Mutating a minibinder against a viral HTH hxlR-type domain-containing protein

Target sequence: MTYSNGYRTRRGILNVLLHYHRENTEATNVMILSDLRGRYGMDIKYIGYELRKLAADGMIKRRVYPRERKRDTYSLTDKALNTYKEWII

Starting binder: MSEGEKERVTDRAVREAAKEFGVSPRKVRKRHEEMVREFGIDYTNPEDIIQEIEGNAETIEFEEDERSGRGRRNQ

Co-folded model of the target and the binder:
Amino acid sequence: MTYSNGYRTRRGILNVLLHYHRENTEATNVMILSDLRGRYGMDIKYIGYELRKLAADGMIKRRVYPRERKRDTYSLTDKALNTYKEWII
Amino acid sequence: MSEGEKERVTDRAVREAAKEFGVSPRKVRKRHEEMVREFGIDYTNPEDIIQEIEGNAETIEFEEDERSGRGRRNQ
């Protein structure tokens, strides 16, 4: 049984979203999943749960595309960006 | 949320997400049930159920694409 550490998973997602933020881009679920695997060797089993927890903490926001939900994107909030000023990667 | 309300929202979300992402409703439901059990989730908002089930369905689609060896060649 593989167990994701919630803290590690959420930091991984935030790091991916910070990367896209620096490129002036928002990220879809597939972009996040692909980058977590490619950059950190992480496989996320419950991406929706992790994104909801981050949104509940005020760290990310979701843009909804009702016609095509695969296009829904996530980006960092101002709270998260201010928090990242203090992080050492 | 009542247990009945959670069940109705879950059933609909599983069917709709499975259709949208082209994956088995049984796989989507199983993963959702595993997630709820693993984290002890007690939903208070139907939108949270929907979002998490959609994320699970999309993750299953991603895993199935990887297993088929198709891997997107989008650069």
């Amino acid at each position: 049984m593989t167990y994701s550490n919630g803290y590690r998973t959420r930091r991984g997602i935030l790091n991916v979203l910070l990367h896209y933020h620096r490129e002036n881009t928002e990220a879809t679920n597939v972009m996040i999943l692909s980058d977590l695997r490619g950059r950190y060797g992480m496989d996320i089993k419950y991406i929706g749960y992790e994104l909801r927890k981050l949104a509940a903490d005020g760290m990310i926001k979701r843009r909804v595309y009702p016609r095509e939900r695969k296009r829904d994107t996530y980006s960092l909030t101002d709270k998260a960006l201010n928090t990242y000023k203090e992080w050492i990667i | 949320m009542s247990e009945g309300e959670k069940e109705r929202v879950t059933d609909r979300a599983v069917r709709e997400a499975a259709k949208e992402f082209g994956v088995s409703p049984r796989k989507v439901r199983k993963r959702h049930e595993e997630m709820v059990r693993e984290f002890g989730i007690d939903y208070t908002n139907p939108e949270d159920i929907i979002q998490e089930i959609e994320g699970n369905a999309e993750t299953i689609e991603f895993e199935e694409d990887e297993r088929s060896g198709r891997g997107r060649r989008n650069q």

All structures and binding effects here were computed, and only experiments could confirm them.

1. F39L changed a residue in the binder's second helix that rested against target Y46 and Y49. The variant was predicted to be a stronger binder than the starting design and was kept. Leucine still met both tyrosines, while binder E38 gained a salt bridge to target K45 and binder M35 lost contact with Y49. The smaller side chain may have let the helix settle more favorably.

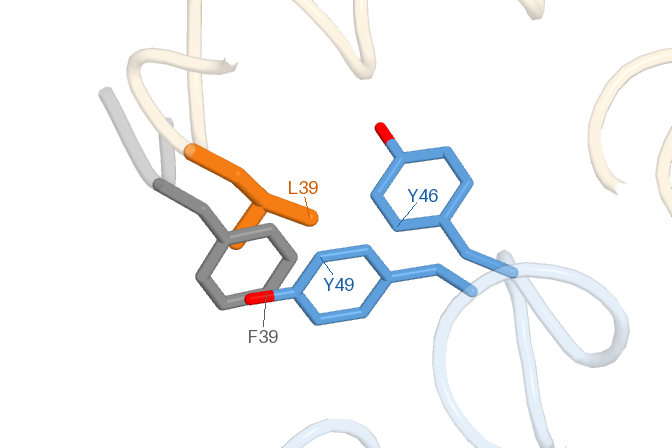
F39L beside target Y46 and Y49, with the old side chain gray, the new one orange and target residues blue. In every panel, a dashed line is a polar contact in that particular model; the text follows the consensus of the predictions, so the two can differ.

2. E52D shortened an acid in the binder's third helix that touched target G48 and Y49 and formed a salt bridge with target R52. The change was predicted to help binding and was carried forward. Aspartate left G48 but kept the bridge and added a hydrogen bond to the Y49 backbone, and binder Q51 reached target G48 and R52. The shorter acid probably suited this close approach.

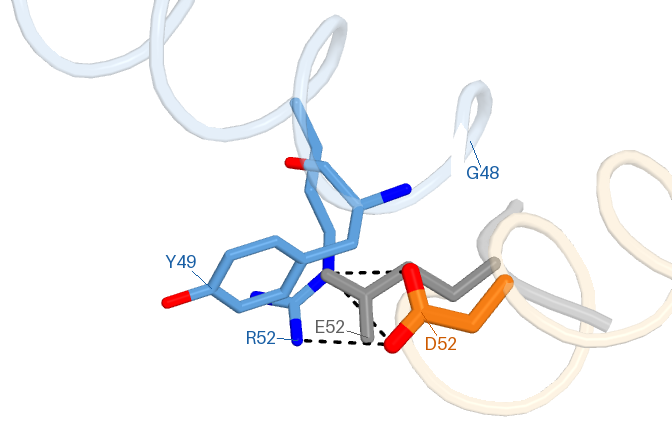
E52D with target G48, Y49 and R52.

3. E34F replaced a second-helix glutamate that only grazed target Y46. With this mutation, the binder was expected to bind far less strongly, and it was dropped. The complex could not be modelled reliably, and the old residue's faint contact did not explain so large a loss.

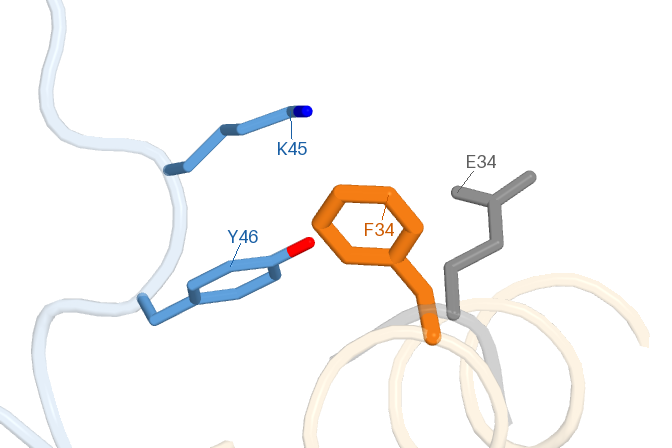
E34F, overlaid on the earlier design's pose, with target K45 and Y46.

4. R31W, E38V and Y43R were made together. In the binder's second helix, R31 lay against target Y46, and E38 bridged to target K45 and hydrogen-bonded to Y46. In the following loop, Y43 brushed target R52. Engineered into the best design so far, the mutations greatly loosened predicted binding and were discarded. No dependable bound arrangement emerged. Losing E38's polar partners could have contributed, but no mutation could be singled out.

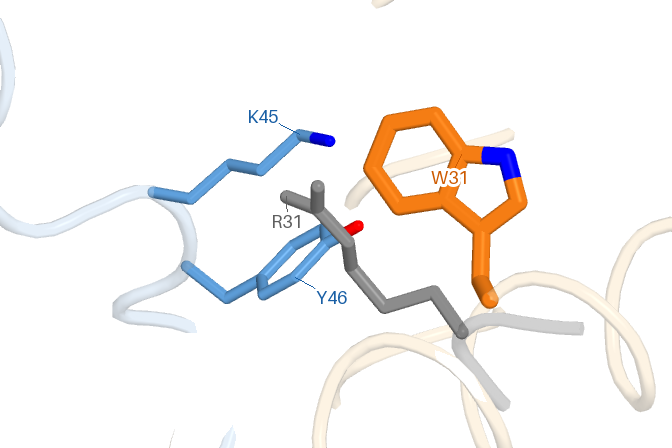
R31W with target K45 and Y46.

5. R31L placed leucine where the binder's arginine leaned on target Y46. The variant's affinity was estimated to be close to that of the best design so far, and it was not adopted. Leucine kept the contact, binder E34 gained a salt bridge to target K45, and binder E38 settled against Y46. The positive charge at position 31 appeared dispensable.

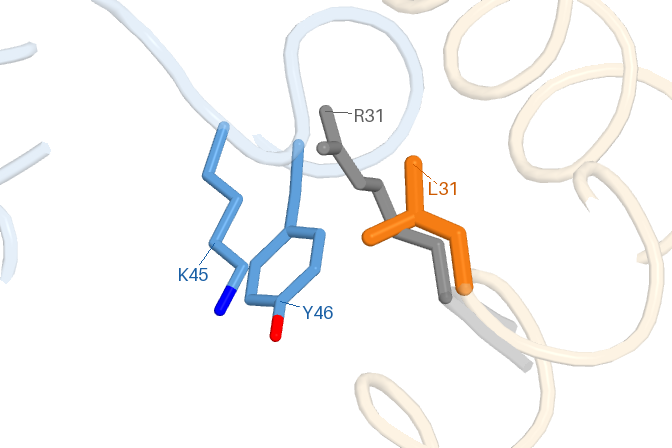
R31L with target K45 and Y46.

6. E34D shortened the binder glutamate at the edge of target Y46. In predicted binding, the variant was about the same as the best design so far, which stayed in place. Aspartate also just skimmed the tyrosine, suggesting that the length of this acid mattered little.

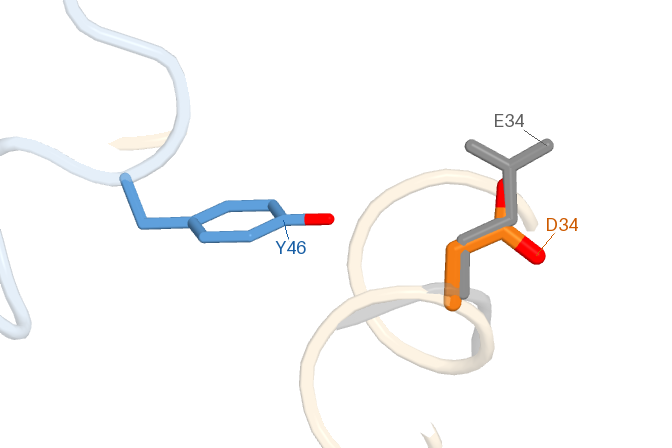
E34D with target Y46.

7. T59V swapped a hydroxyl for a methyl in the binder's third helix, where threonine lightly touched target L33, I44, K45 and I47. The change was computed to be neutral and was not kept. Valine sat more firmly against L33, I44 and K45, but binder Q51 lost its hydrogen bonds to target R62 and Y74. The gains and losses may have cancelled.

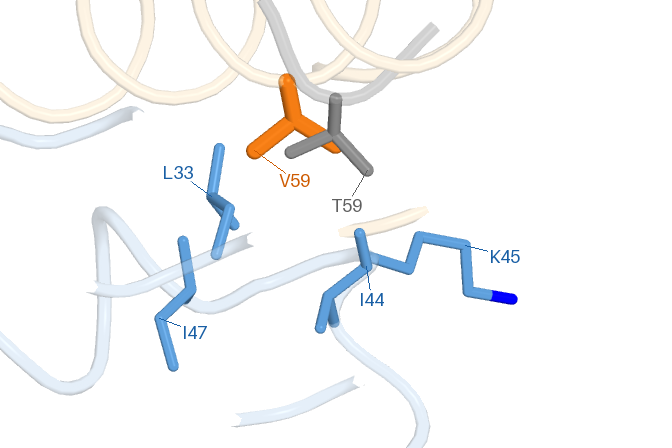
T59V with target L33, I44, K45 and I47.

8. M35K put a charge in the binder's second helix, where methionine lay against target Y46. So altered, the binder was predicted to bind much less strongly, and the mutation was rejected. Lysine touched both Y46 and Y49, while binder L39 lost Y46. The likely cost was partly burying a charge in a hydrophobic patch, next to a target surface that already carried the positive K45.

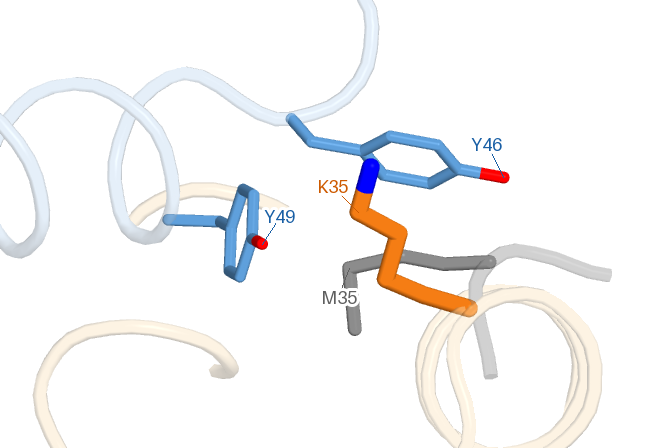
M35K with target Y46 and Y49.

9. E47D, N56L and E66L all fell in the binder's third helix. E47 had no lasting contact with the target, N56 grazed target K45 and Y46, and E66 formed a salt bridge with target R37. Introduced together, the mutations tightened predicted binding, and all were carried forward. D47 remained out of contact, L56 nestled against Y46, and L66 traded the bridge for nonpolar contact with R37. Binder M35 regained target Y49 and E38 rested on Y46, although R31 left it. Better hydrophobic coverage was a plausible cause, but the credit could not be divided.

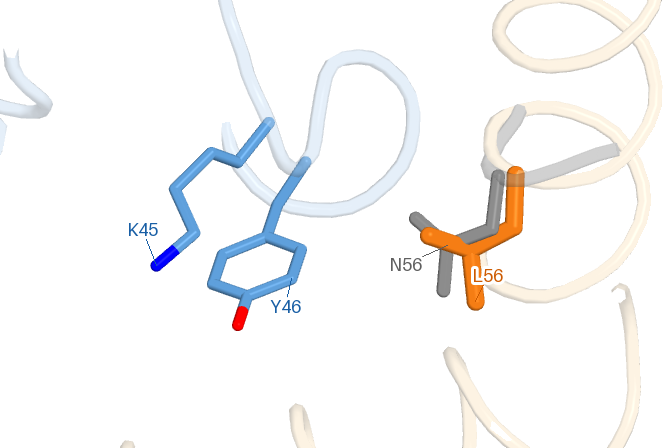
N56L with target K45 and Y46.

10. V14I, L39I and Q51E changed one residue in each binder helix. V14 made no regular target contact, L39 met target Y46 and Y49, and Q51 touched target G48 and hydrogen-bonded to target R62 and Y74. The variant's affinity was estimated to be lower than that of the best design so far, and it was set aside. I14 stayed away from the target, I39 additionally reached target Y3, and E51 kept only a salt bridge to R62. That bridge may have been a poor substitute for glutamine's hydrogen bonds, though either isoleucine could also have been responsible.

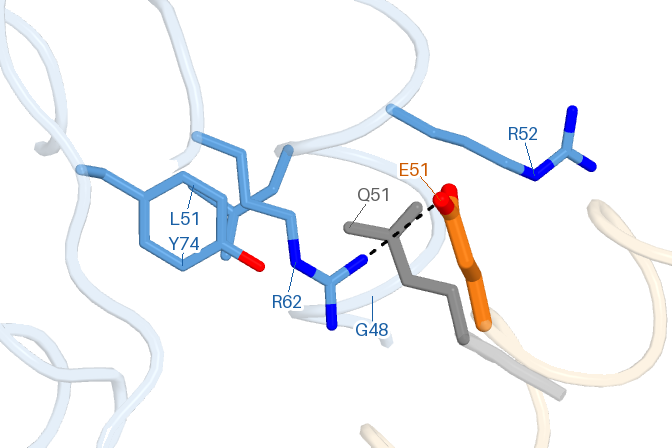
Q51E with target G48, L51, R52, R62 and Y74.

11. E61Y replaced a third-helix glutamate that made glancing contact with target K70. The variant was predicted to be a weaker binder than the best design so far and was dropped. Tyrosine found no consistent partner. Even a loosely placed acid may have offered useful attraction to the lysine.

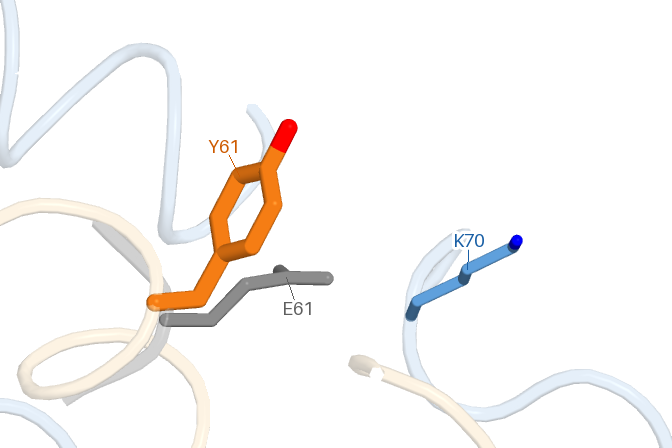
E61Y with target K70.

12. F21I, Q51F and E58Y were combined. Binder F21, in the first helix, rested on target K70, Q51 hydrogen-bonded to target R62 and Y74, and E58, in the third helix, hydrogen-bonded to target N29. The changes hurt predicted binding and were not retained. I21 lost K70, while Y58 touched N29 and hydrogen-bonded to the K70 backbone. F51 spread across target G48, L51, R52, R62 and Y74. The broader contact apparently failed to repay the loss of the original interactions, though no mutation was isolated.

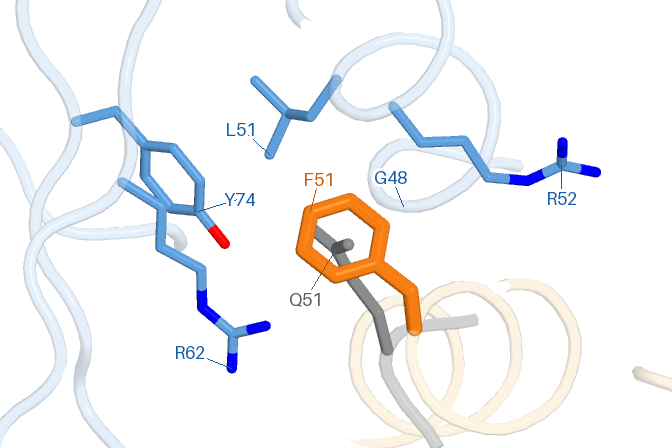
Q51F with target G48, L51, R52, R62 and Y74.

13. G55S added a side chain where the binder's third helix passed close to target N29, I47 and G48. With serine, the binder was expected to bind less strongly, so glycine stayed. Serine pressed against G48, binder Q51 lost G48 and its hydrogen bond to target R62, and binder M35 lost target Y49. Even this small addition probably crowded the interface.

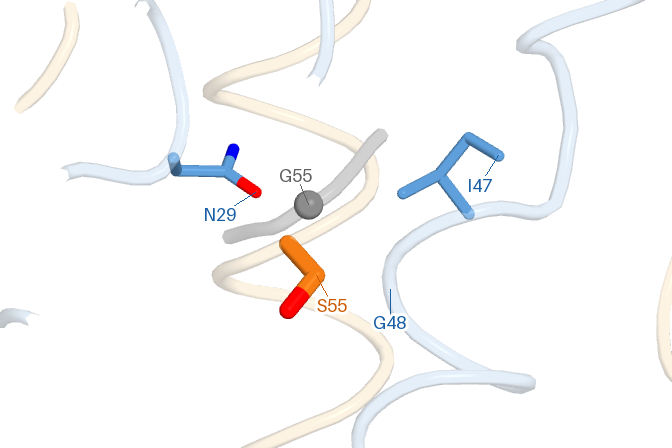
G55S with target N29, I47 and G48.

14. L56I moved the branch point of the binder leucine that sat against target Y46. Placed in the best design so far, the mutation preserved predicted binding but was not adopted. Isoleucine only brushed Y46, and binder E38 no longer lay against the ring. Snug contact here seemed not to be essential.

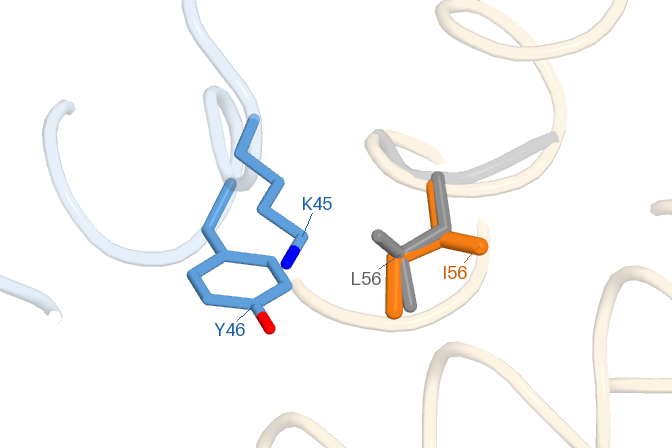
L56I with target K45 and Y46.

15. E34Y, E38D and F62W were made together. Binder E34 skimmed target Y46, E38 engaged target K45 and Y46, and F62, in the third helix, covered target L33, S34 and R37. The variant's affinity was estimated to be below that of the best design so far, and it was discarded. Y34 still only grazed Y46, and W62 kept its neighbors and added a hydrogen bond to S34. D38 still hydrogen-bonded to Y46 but lost the K45 bridge. The shorter reach may have cost binding, though the other mutations could not be excluded.

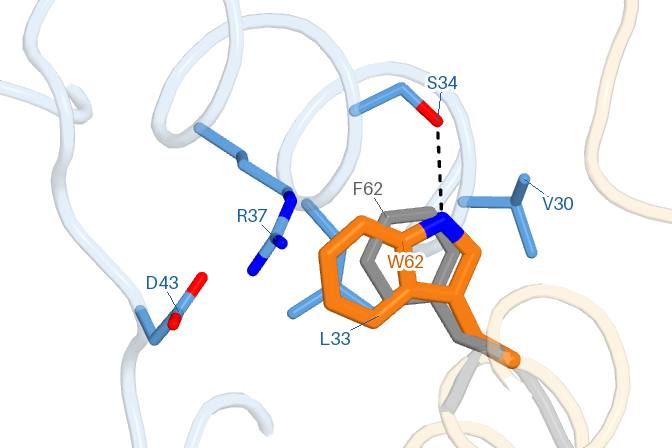
F62W with target V30, L33, S34, R37 and D43.

16. E38Y alone replaced the binder glutamate that bridged to target K45 and hydrogen-bonded to target Y46. The variant was predicted to be a weaker binder than the best design so far and was rejected. Tyrosine instead met target M1 and Y3, hydrogen-bonding to the M1 backbone. These contacts at the chain's end probably could not replace the lost ones.

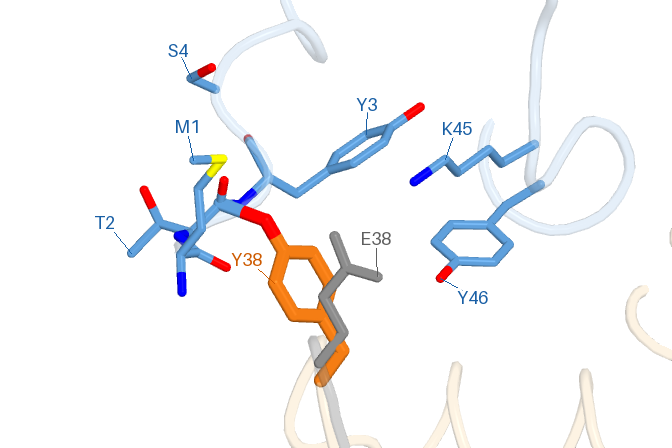
E38Y with target M1, T2, Y3, S4, K45 and Y46.

The best design overall was variant 9, carrying F39L, E47D, E52D, N56L and E66L. It was predicted to bind far better than the starting design, with a confidently modelled interface.

Final binder: MSEGEKERVTDRAVREAAKEFGVSPRKVRKRHEEMVRELGIDYTNPDDIIQDIEGLAETIEFEEDLRSGRGRRNQ

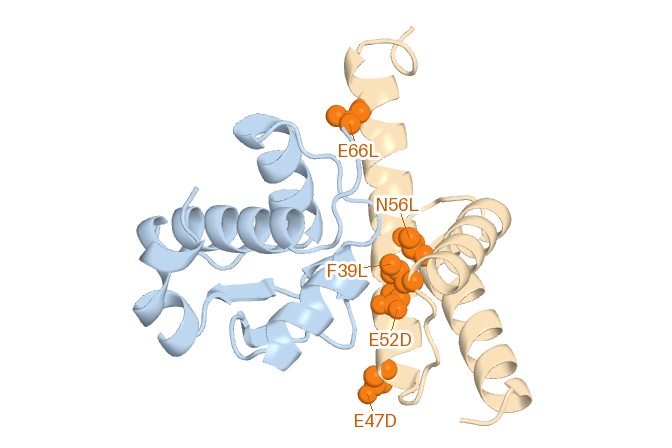
The final complex, with the target pale blue, the binder pale orange and side chains differing from the start as orange spheres.

The predictions favored uncharged, hydrophobic side chains around target Y46 and Y49: methionine at binder position 35, leucine rather than phenylalanine at 39, and leucine or isoleucine at 56. Around this patch they favored acids facing the target's basic residues, with a long one at 38 for K45, a short one at 52 for R52, and E61 near K70. Binder D48 and E54 also bridged to target R52 and R69, but were never varied.

The favored design also kept binder Q51 for hydrogen bonds to target R62 and Y74, E58 for target N29, F21 against target K70, and F62 and L66 along the target helix bearing L33, S34 and R37. These positions were changed only in combinations, so their individual value remained uncertain. The predictions argued against lysine at binder position 35, phenylalanine at 34, tyrosine at 38 or 61, and even a side chain as small as serine at 55.